Mutating an antibody Fv against ribosomal protein L30

Target, bacterial 50S ribosomal protein L30: MTDVATKPKGPSRRARKAAGGRAIKVTLVRSLIGSPRDQRETAKGLGLRKLRSHAVLEDTPAVRGMVRKIAHAVEVETVEKP

Starting Fv, with its heavy chain (HC) and light chain (LC) each numbered sequentially: VH: EVQLQQSGPELVQPGASVKISCKTSGYRLISNQIHWVKQSHGKSLEWIGGIIVVLGVASYKQSFKDKATLTVDKSSSTAYMELNSLTSEDSAVYYCATIQFKYWGQGTLVTVSA VL: DILLTQSPAILSVSPGERVSFSCRASQSVGNELHWFQQRINGSPRLLIEYASSLRSGIPSRFSGSGSGTDFTLTINSVESEDIADYYCQQGYSYPYTFGSGTKLEIK

Predicted starting complex, target first:
Amino acid sequence: MTDVATKPKGPSRRARKAAGGRAIKVTLVRSLIGSPRDQRETAKGLGLRKLRSHAVLEDTPAVRGMVRKIAHAVEVETVEKP
Amino acid sequence: EVQLQQSGPELVQPGASVKISCKTSGYRLISNQIHWVKQSHGKSLEWIGGIIVVLGVASYKQSFKDKATLTVDKSSSTAYMELNSLTSEDSAVYYCATIQFKYWGQGTLVTVSA
Amino acid sequence: DILLTQSPAILSVSPGERVSFSCRASQSVGNELHWFQQRINGSPRLLIEYASSLRSGIPSRFSGSGSGTDFTLTINSVESEDIADYYCQQGYSYPYTFGSGTKLEIK
Repeated sequence: MTDVATKPKGPSRRARKAAGGRAIKVTLVRSLIGSPRDQRETAKGLGLRKLRSHAVLEDTPAVRGMVRKIAHAVEVETVEKP
Repeated sequence: EVQLQQSGPELVQPGASVKISCKTSGYRLISNQIHWVKQSHGKSLEWIGGIIVVLGVASYKQSFKDKATLTVDKSSSTAYMELNSLTSEDSAVYYCATIQFKYWGQGTLVTVSA
Repeated sequence: DILLTQSPAILSVSPGERVSFSCRASQSVGNELHWFQQRINGSPRLLIEYASSLRSGIPSRFSGSGSGTDFTLTINSVESEDIADYYCQQGYSYPYTFGSGTKLEIK
């Protein structure tokens, strides 16, 4: 009995799920050093760890609210999810 | 080549509203922010607000939050600014510009008749 | 709001002279200070971004320096086409702000 599981290590299926809606690429283009803590935590929550880094995210109301909080520091573009 | 083409001049009465358009053309520049700037006669430039085009998410200078409304039509790559309840203090040239102000529209003169 | 104070309000120089424009910020803006030229009846034109990076297509006689709160735009040999108003602008935080401008006149 053992069939198991063999496992699986395929790519994340959630990447396909996000492609069902349009994805956005958010790039941090301004340092948040010296900015209020809520802005720095917002960038971290989006996965933006350092200047010029980016994150590919689903376009959801929650993501839009986070982006609005740091709109001065980001560039946003539409991308096709891989 | 990037170009921002604004709608033509407006002569309006106090209390009216006006909606200025800013069409981006050239390469596909639909991923940028569009910002709006006021320049009163003989005065410096004043930032009104900006909008993230692909999301339709706008930010405003506090003094313009009740005066200006920024929107976009993504399918036509056109941004809009509506100014409401116009007074003579709203008479100015209004510019649209891309993120970081790298490219500017030609300006739209709004004249509010006294 | 970050106040940008430009001085002097008017610079009057002869062709070929070196001229410097000053911009002082009310708080540090790092290197997020940018310089614009506006000729009469024209739209603003970006000259220098990030304090010192000359934009492609702008003549090399223009240069920028500074960081933090004190910034300078320099034209090392003024030409008649440089007659314009010059503005600094901070991109550090919303609301973005512009300086009051310095008018360059040629004698």

All structures and outcomes here are computed predictions, and none has been tested by experiment.

Step 1. Does the HC Val54Arg/LC Ser93Ala variant show enhanced affinity over the parent sequence, here the starting design? Prediction: No, greatly diminished. In the parent, HC Val54 in CDR-H2 rests against target Val76 and Glu77, while LC Ser93 in CDR-L3 only grazes target His72. The variant has no reliable pose. A long, charged arginine may fit poorly where valine meets valine, but the two mutations cannot be judged separately.

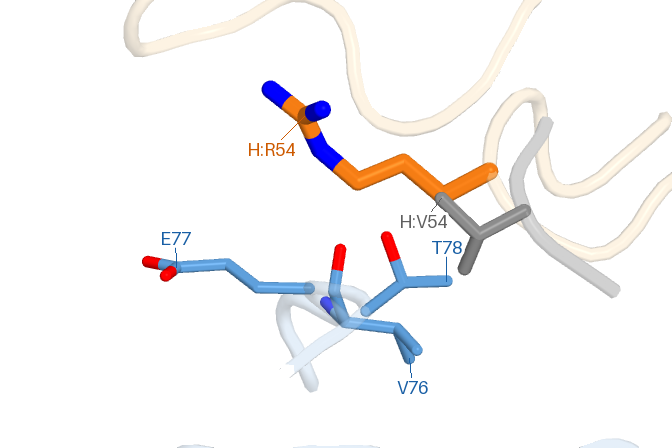
HC Val54Arg beside target Val76, Glu77 and Thr78, with the old side chain gray, the new one orange and the target's residues blue. These views use one predicted model apiece and draw its polar contacts as dashes; the text follows the consensus of the predictions, so the two can differ.

Step 2. How does HC Leu55Met/LC Glu32Asp affect recognition of the target? Prediction: Recognition improves. HC Met55 in CDR-H2 keeps leucine's contacts with target Ile24, Arg64 and Val76, including a backbone hydrogen bond to Arg64, and also reaches Val67. Flexible methionine may fill this largely hydrophobic patch better. LC Asp32 in CDR-L1 keeps the salt bridge to target Arg30 but loses glutamate's packing against it. Either mutation could be responsible, and both enter the parent sequence.

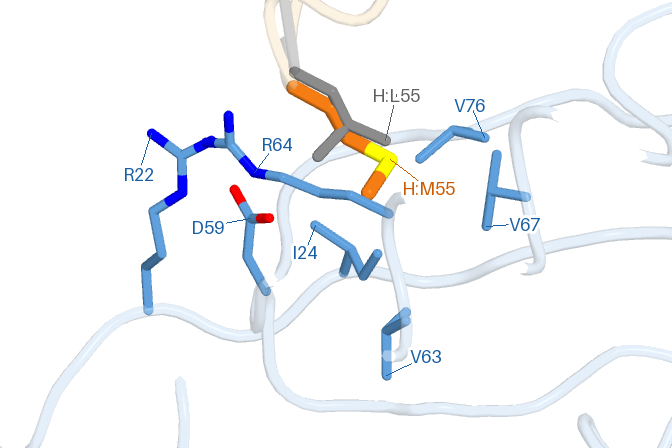
HC Leu55Met among target Ile24, Val63, Arg64, Val67 and Val76.

Step 3. HC Gln33Lys/Phe101His: keep or toss, binding-wise? Prediction: Keep; binding improves. Like the glutamine before it, HC Lys33 in CDR-H1 hydrogen-bonds to the backbone of target Ala71 and Val74. Its charged amine may suit the carbonyls at this helix end. HC position 101 in CDR-H3 has no lasting target contact with either residue. Elsewhere, HC Ile52 gains contact with target Ala71, HC Ile99 leaves target Glu75, and LC Tyr96 loses a hydrogen bond to the target His72 backbone. These shifts do not settle which mutation helps, and both are carried forward.

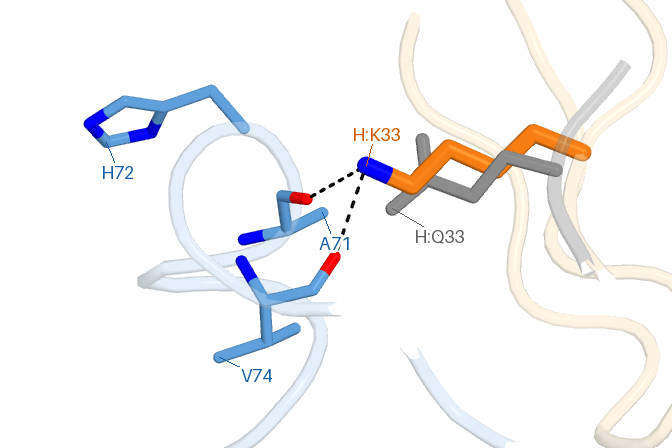
HC Gln33Lys with target Ala71, His72 and Val74.

Step 4. Characterise the binding outcome of HC Ser31Arg/LC Tyr94Arg. Prediction: Severely impaired binding. HC Ser31 in CDR-H1 only brushes target Val76, whereas LC Tyr94 in CDR-L3 lies against target Ala71 and His72. With both replaced, no convincing complex forms in the model. Losing the aromatic ring is a plausible cause, as is adding positive charge against an arginine-rich target.

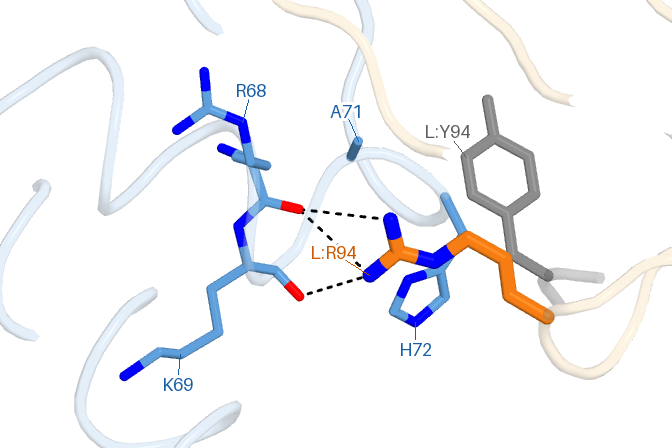
LC Tyr94Arg near target Arg68, Lys69, Ala71 and His72.

Step 5. True or false: the HC Ser31Gly/Ile52Val variant binds less tightly than the parent sequence. Prediction: True, it binds less tightly. HC Gly31 loses serine's faint touch on target Val76. In CDR-H2, HC Ile52 spans target Ala71 and Val76, but valine, one carbon smaller, reaches only Val76. That lost packing may explain the decline, though glycine could also loosen CDR-H1.

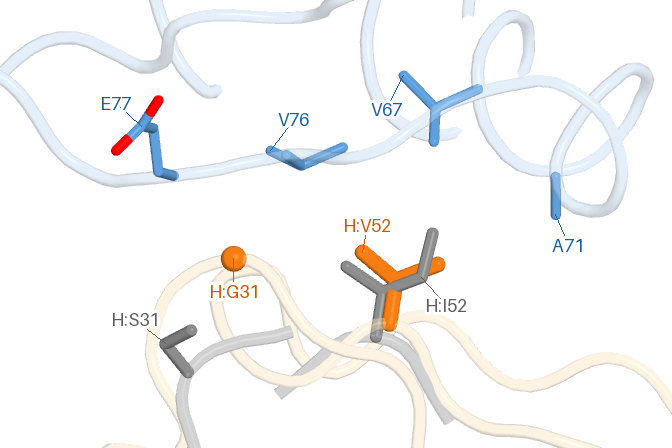
HC Ile52Val and Ser31Gly with target Val67, Ala71, Val76 and Glu77.

Step 6. Does the HC Asn32Thr variant show enhanced affinity over the parent sequence? Prediction: No, comparable. HC Asn32 in CDR-H1 sits against target Glu75 and hydrogen-bonds to the Val76 backbone, while threonine makes no persistent contact. Those interactions therefore seem to add little, perhaps because water can satisfy the same polar groups. Asparagine stays.

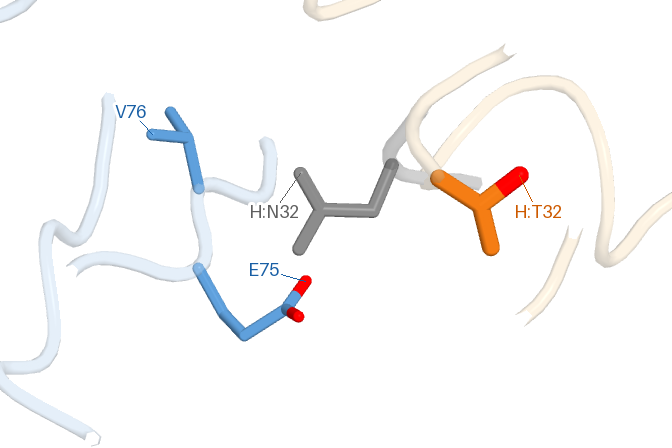
HC Asn32Thr beside target Glu75 and Val76.

Step 7. Could you explain the effect of HC Ser31Asp/LC Asp32Glu on recognition? Prediction: Recognition suffers badly. The Fv adopts a different pose. HC Asp31 trades serine's light contact with target Val76 for a salt bridge to Arg22, plus packing and a backbone hydrogen bond with Thr78, but lies near the like-charged target Asp59. LC Glu32 pairs with target Arg52 instead of Arg30. Because glutamate bridges to Arg30 in the starting design, HC Asp31 is the likelier cause, although it is not tested alone.

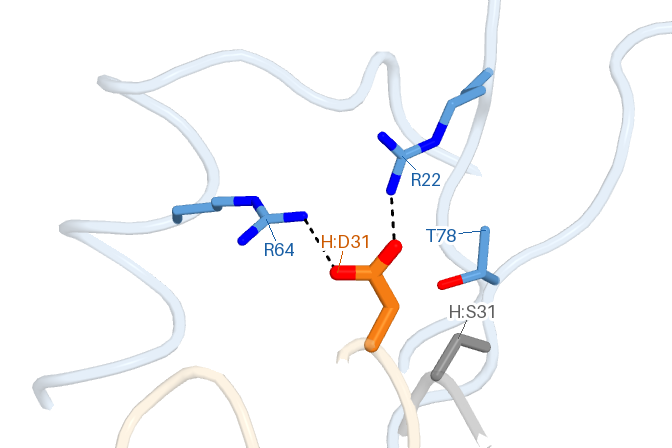
HC Ser31Asp with target Arg22, Arg64 and Thr78, the old binder overlaid on the new pose.

Step 8. HC Val54Tyr/Met55Asp: keep or toss? Prediction: Toss; binding worsens sharply. In the parent, HC Met55 nestles among target Ile24, Val63, Arg64, Val67 and Val76, with HC Val54 alongside on Val76 and Glu77. The variant finds no dependable pose. Burying aspartate in that patch is probably costly, even with Arg64 nearby, and tyrosine may be too bulky next door.

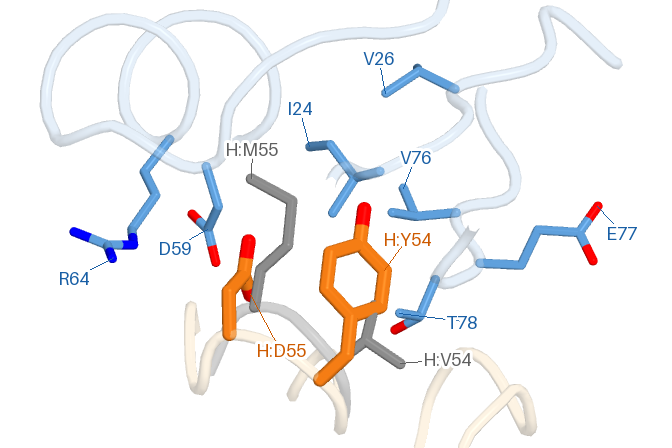
HC Met55Asp and Val54Tyr near target Ile24, Arg64, Val76 and Glu77, overlaid on the parent's pose.

Step 9. What is the binding outcome of LC Tyr94Phe? Prediction: Severely impaired binding. Phenylalanine retains the ring that rests on target Ala71 and His72, yet the variant cannot be placed with confidence. The hydroxyl is the only difference, so it appears to matter. The contacts do not show why, as the tyrosine has no identified hydrogen bond to the target.

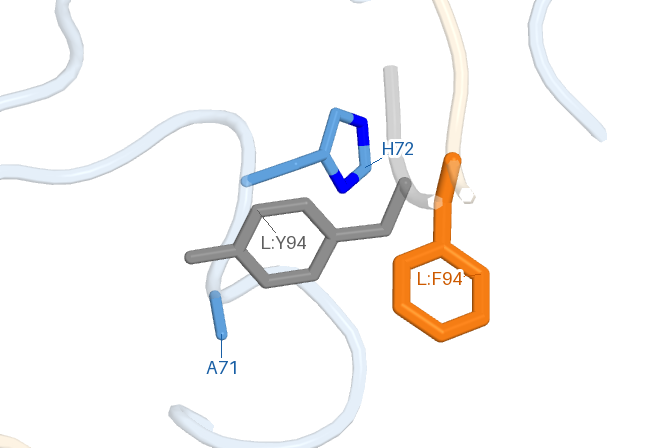
LC Tyr94Phe by target Ala71 and His72, overlaid on the parent's pose.

Step 10. True or false: the LC Asp32Gln variant binds less tightly than the parent sequence. Prediction: False; binding is roughly equal. The salt bridge to target Arg30 becomes a hydrogen bond to the same residue. A neutral polar partner seems sufficient for this loop arginine, but with no gain, aspartate is retained.

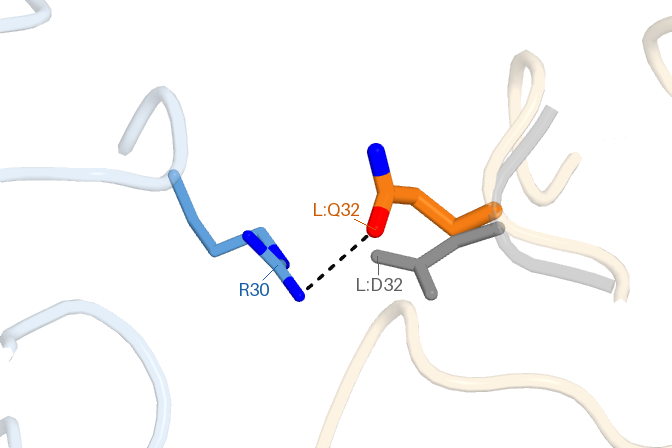
LC Asp32Gln with target Arg30.

Step 11. Does the HC Lys33Ser variant show enhanced affinity over the parent sequence? Prediction: No, greatly diminished. Lysine hydrogen-bonds to the backbone of target Ala71 and Val74, and with serine no reliable pose remains. Since neutral glutamine also makes these bonds, the likely problem is reach: serine can donate a hydrogen bond but is much shorter than either.

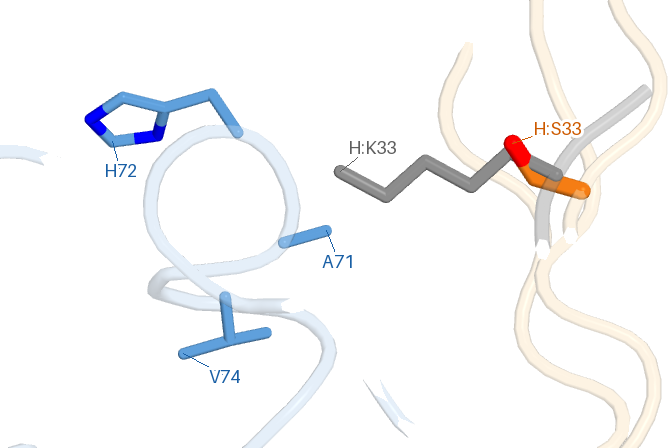
HC Lys33Ser near target Ala71, His72 and Val74, overlaid on the parent's pose.

Step 12. What does LC Ser93Thr do to recognition of the target? Prediction: Recognition improves. Serine and threonine both just skim target His72, so the contacts do not explain the gain. The branched side chain might steady CDR-L3 next to LC Tyr94. Threonine joins the parent sequence.

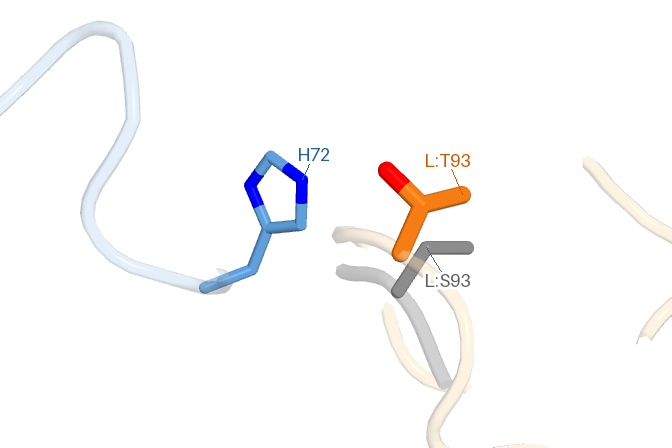
LC Ser93Thr beside target His72.

Step 13. HC Val54Ser/Met55Asn: keep or toss, binding-wise? Prediction: Toss; binding is far worse. Two polar residues replace the nonpolar pair covering the target from Ile24 and Val67 across to Val76 and Glu77, and the model settles on no clear pose. Neither newcomer is charged, which suggests that losing hydrophobic bulk here is damaging enough.

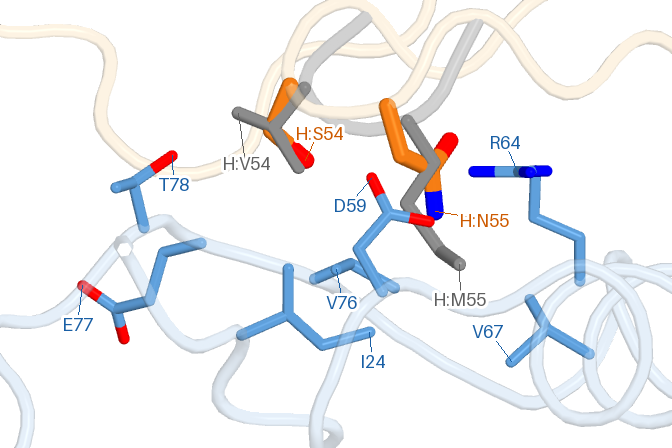
HC Met55Asn and Val54Ser near target Ile24, Val67, Val76 and Glu77, overlaid on the parent's pose.

Step 14. Characterise the binding outcome of HC Ile52His/Met55Ile. Prediction: Severely impaired binding. HC His52 still meets target Ala71 and Val76 and adds a hydrogen bond to the Val74 backbone. HC Ile55 keeps methionine's partners except target Val63 and gains a backbone hydrogen bond to Arg64. HC Lys33 picks up the target His72 backbone, while HC Ala58 loses its backbone bond to target Arg68. These contacts hardly account for so large a drop; a polar ring or a rigid branched side chain may fit the patch poorly.

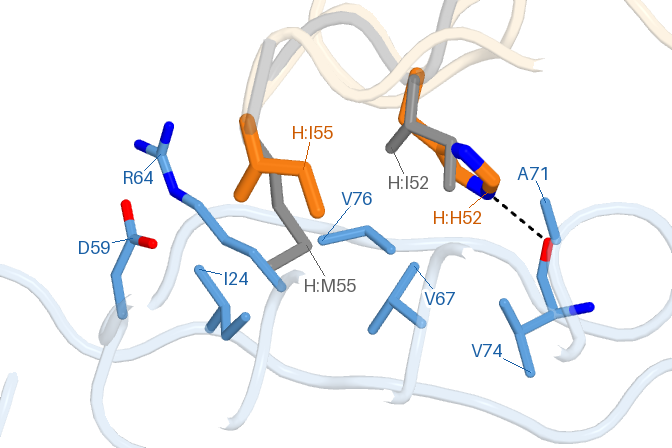
HC Met55Ile and Ile52His with target Ile24, Arg64, Val67, Ala71, Val74 and Val76.

Step 15. True or false: the LC Tyr94Arg variant binds less tightly than the parent sequence. Prediction: True, and by a wide margin. Arginine still contacts target His72 and hydrogen-bonds to the Lys69 backbone, but it loses Ala71, and HC Val54 comes off target Glu77. The new bond apparently cannot replace tyrosine's fit. This mutation could by itself account for the outcome of step 4.

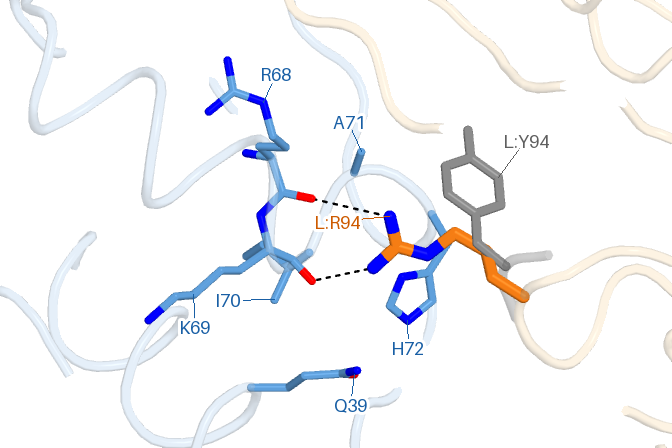
LC Tyr94Arg with target Lys69, Ala71 and His72.

Step 16. Does the HC Ile34Leu/Val54Asp variant show enhanced affinity over the parent sequence? Prediction: No, greatly diminished. HC position 34 in CDR-H1 has no stable target contact before or after. HC Asp54 gives up valine's packing on target Val76 and Glu77 and forms a salt bridge with Arg64 in a different pose. Repulsion from Glu77 may drive the move, though an internal effect of leucine cannot be excluded.

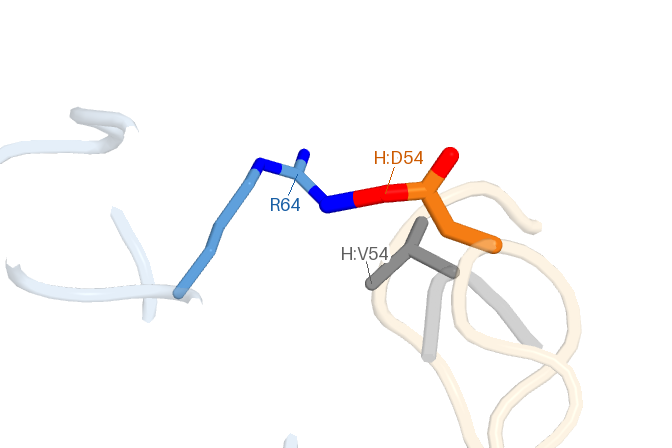
HC Val54Asp with target Arg64, the old binder overlaid on the new pose.

Step 17. How does HC Ile52Lys/LC Tyr94Leu affect recognition? Prediction: Recognition suffers badly. Both original residues lean on target Ala71, with HC Ile52 also on Val76 and LC Tyr94 on His72. The variant yields no trustworthy pose. Lysine brings charge to a nonpolar contact, and leucine lacks tyrosine's ring and hydroxyl, so either might suffice.

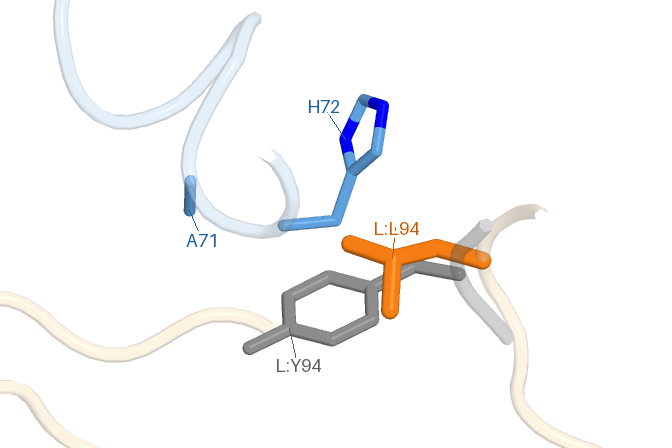
LC Tyr94Leu by target Ala71 and His72, overlaid on the parent's pose.

Step 18. HC Ile52Tyr/Val57Pro: keep or toss? Prediction: Toss; binding worsens sharply. In the parent, HC Ile52 covers target Ala71 and Val76, and HC Val57 in CDR-H2 lies along target Arg64 and Arg68. The variant's placement is uncertain. Tyrosine may overcrowd its site, and proline may distort the loop.

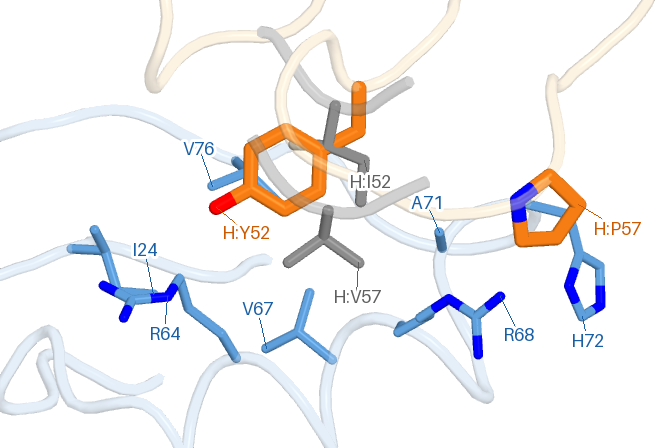
HC Ile52Tyr and Val57Pro near target Arg64, Arg68, Ala71 and Val76.

The best design is the one from step 12, carrying HC Gln33Lys/Leu55Met/Phe101His and LC Glu32Asp/Ser93Thr. It is predicted to bind far better than the start, with moderate confidence in the modelled interface.

Final sequence: VH: EVQLQQSGPELVQPGASVKISCKTSGYRLISNKIHWVKQSHGKSLEWIGGIIVVMGVASYKQSFKDKATLTVDKSSSTAYMELNSLTSEDSAVYYCATIQHKYWGQGTLVTVSA VL: DILLTQSPAILSVSPGERVSFSCRASQSVGNDLHWFQQRINGSPRLLIEYASSLRSGIPSRFSGSGSGTDFTLTINSVESEDIADYYCQQGYTYPYTFGSGTKLEIK

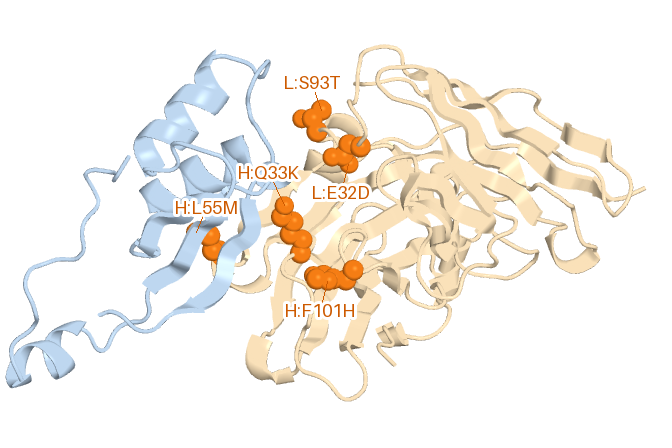
The whole final complex, with the target pale blue, the binder pale orange and side chains that differ from the start as orange spheres.

What does this target want from a binder? The predictions favor a nonpolar CDR-H2 covering the helix and strand surface around target Ile24, Val63, Val67, Ala71 and Val76. HC Ile52, Val54 and Met55 provide it, while HC Val57 lies against target Arg64 and Arg68. Variants with charged, polar or aromatic residues at HC 52, 54 or 55 all fare much worse, although each carries a second mutation.

The predictions also favor a long hydrogen-bond donor at HC 33, such as lysine, for the backbone of target Ala71 and Val74. Against target Ala71 and His72 they favor tyrosine specifically at LC 94, with threonine beside it at LC 93. Target Arg30, which also bonds to the LC Gly91 backbone, accepts either aspartate or glutamine at LC 32, and the contacts of HC Asn32 appear dispensable.

What should be avoided? The single mutations argue against shortening HC Lys33 to serine or replacing LC Tyr94, even with phenylalanine. The paired ones caution against adding aspartate at HC 31 or 54, since those variants form new salt bridges only in different poses with much weaker predicted binding.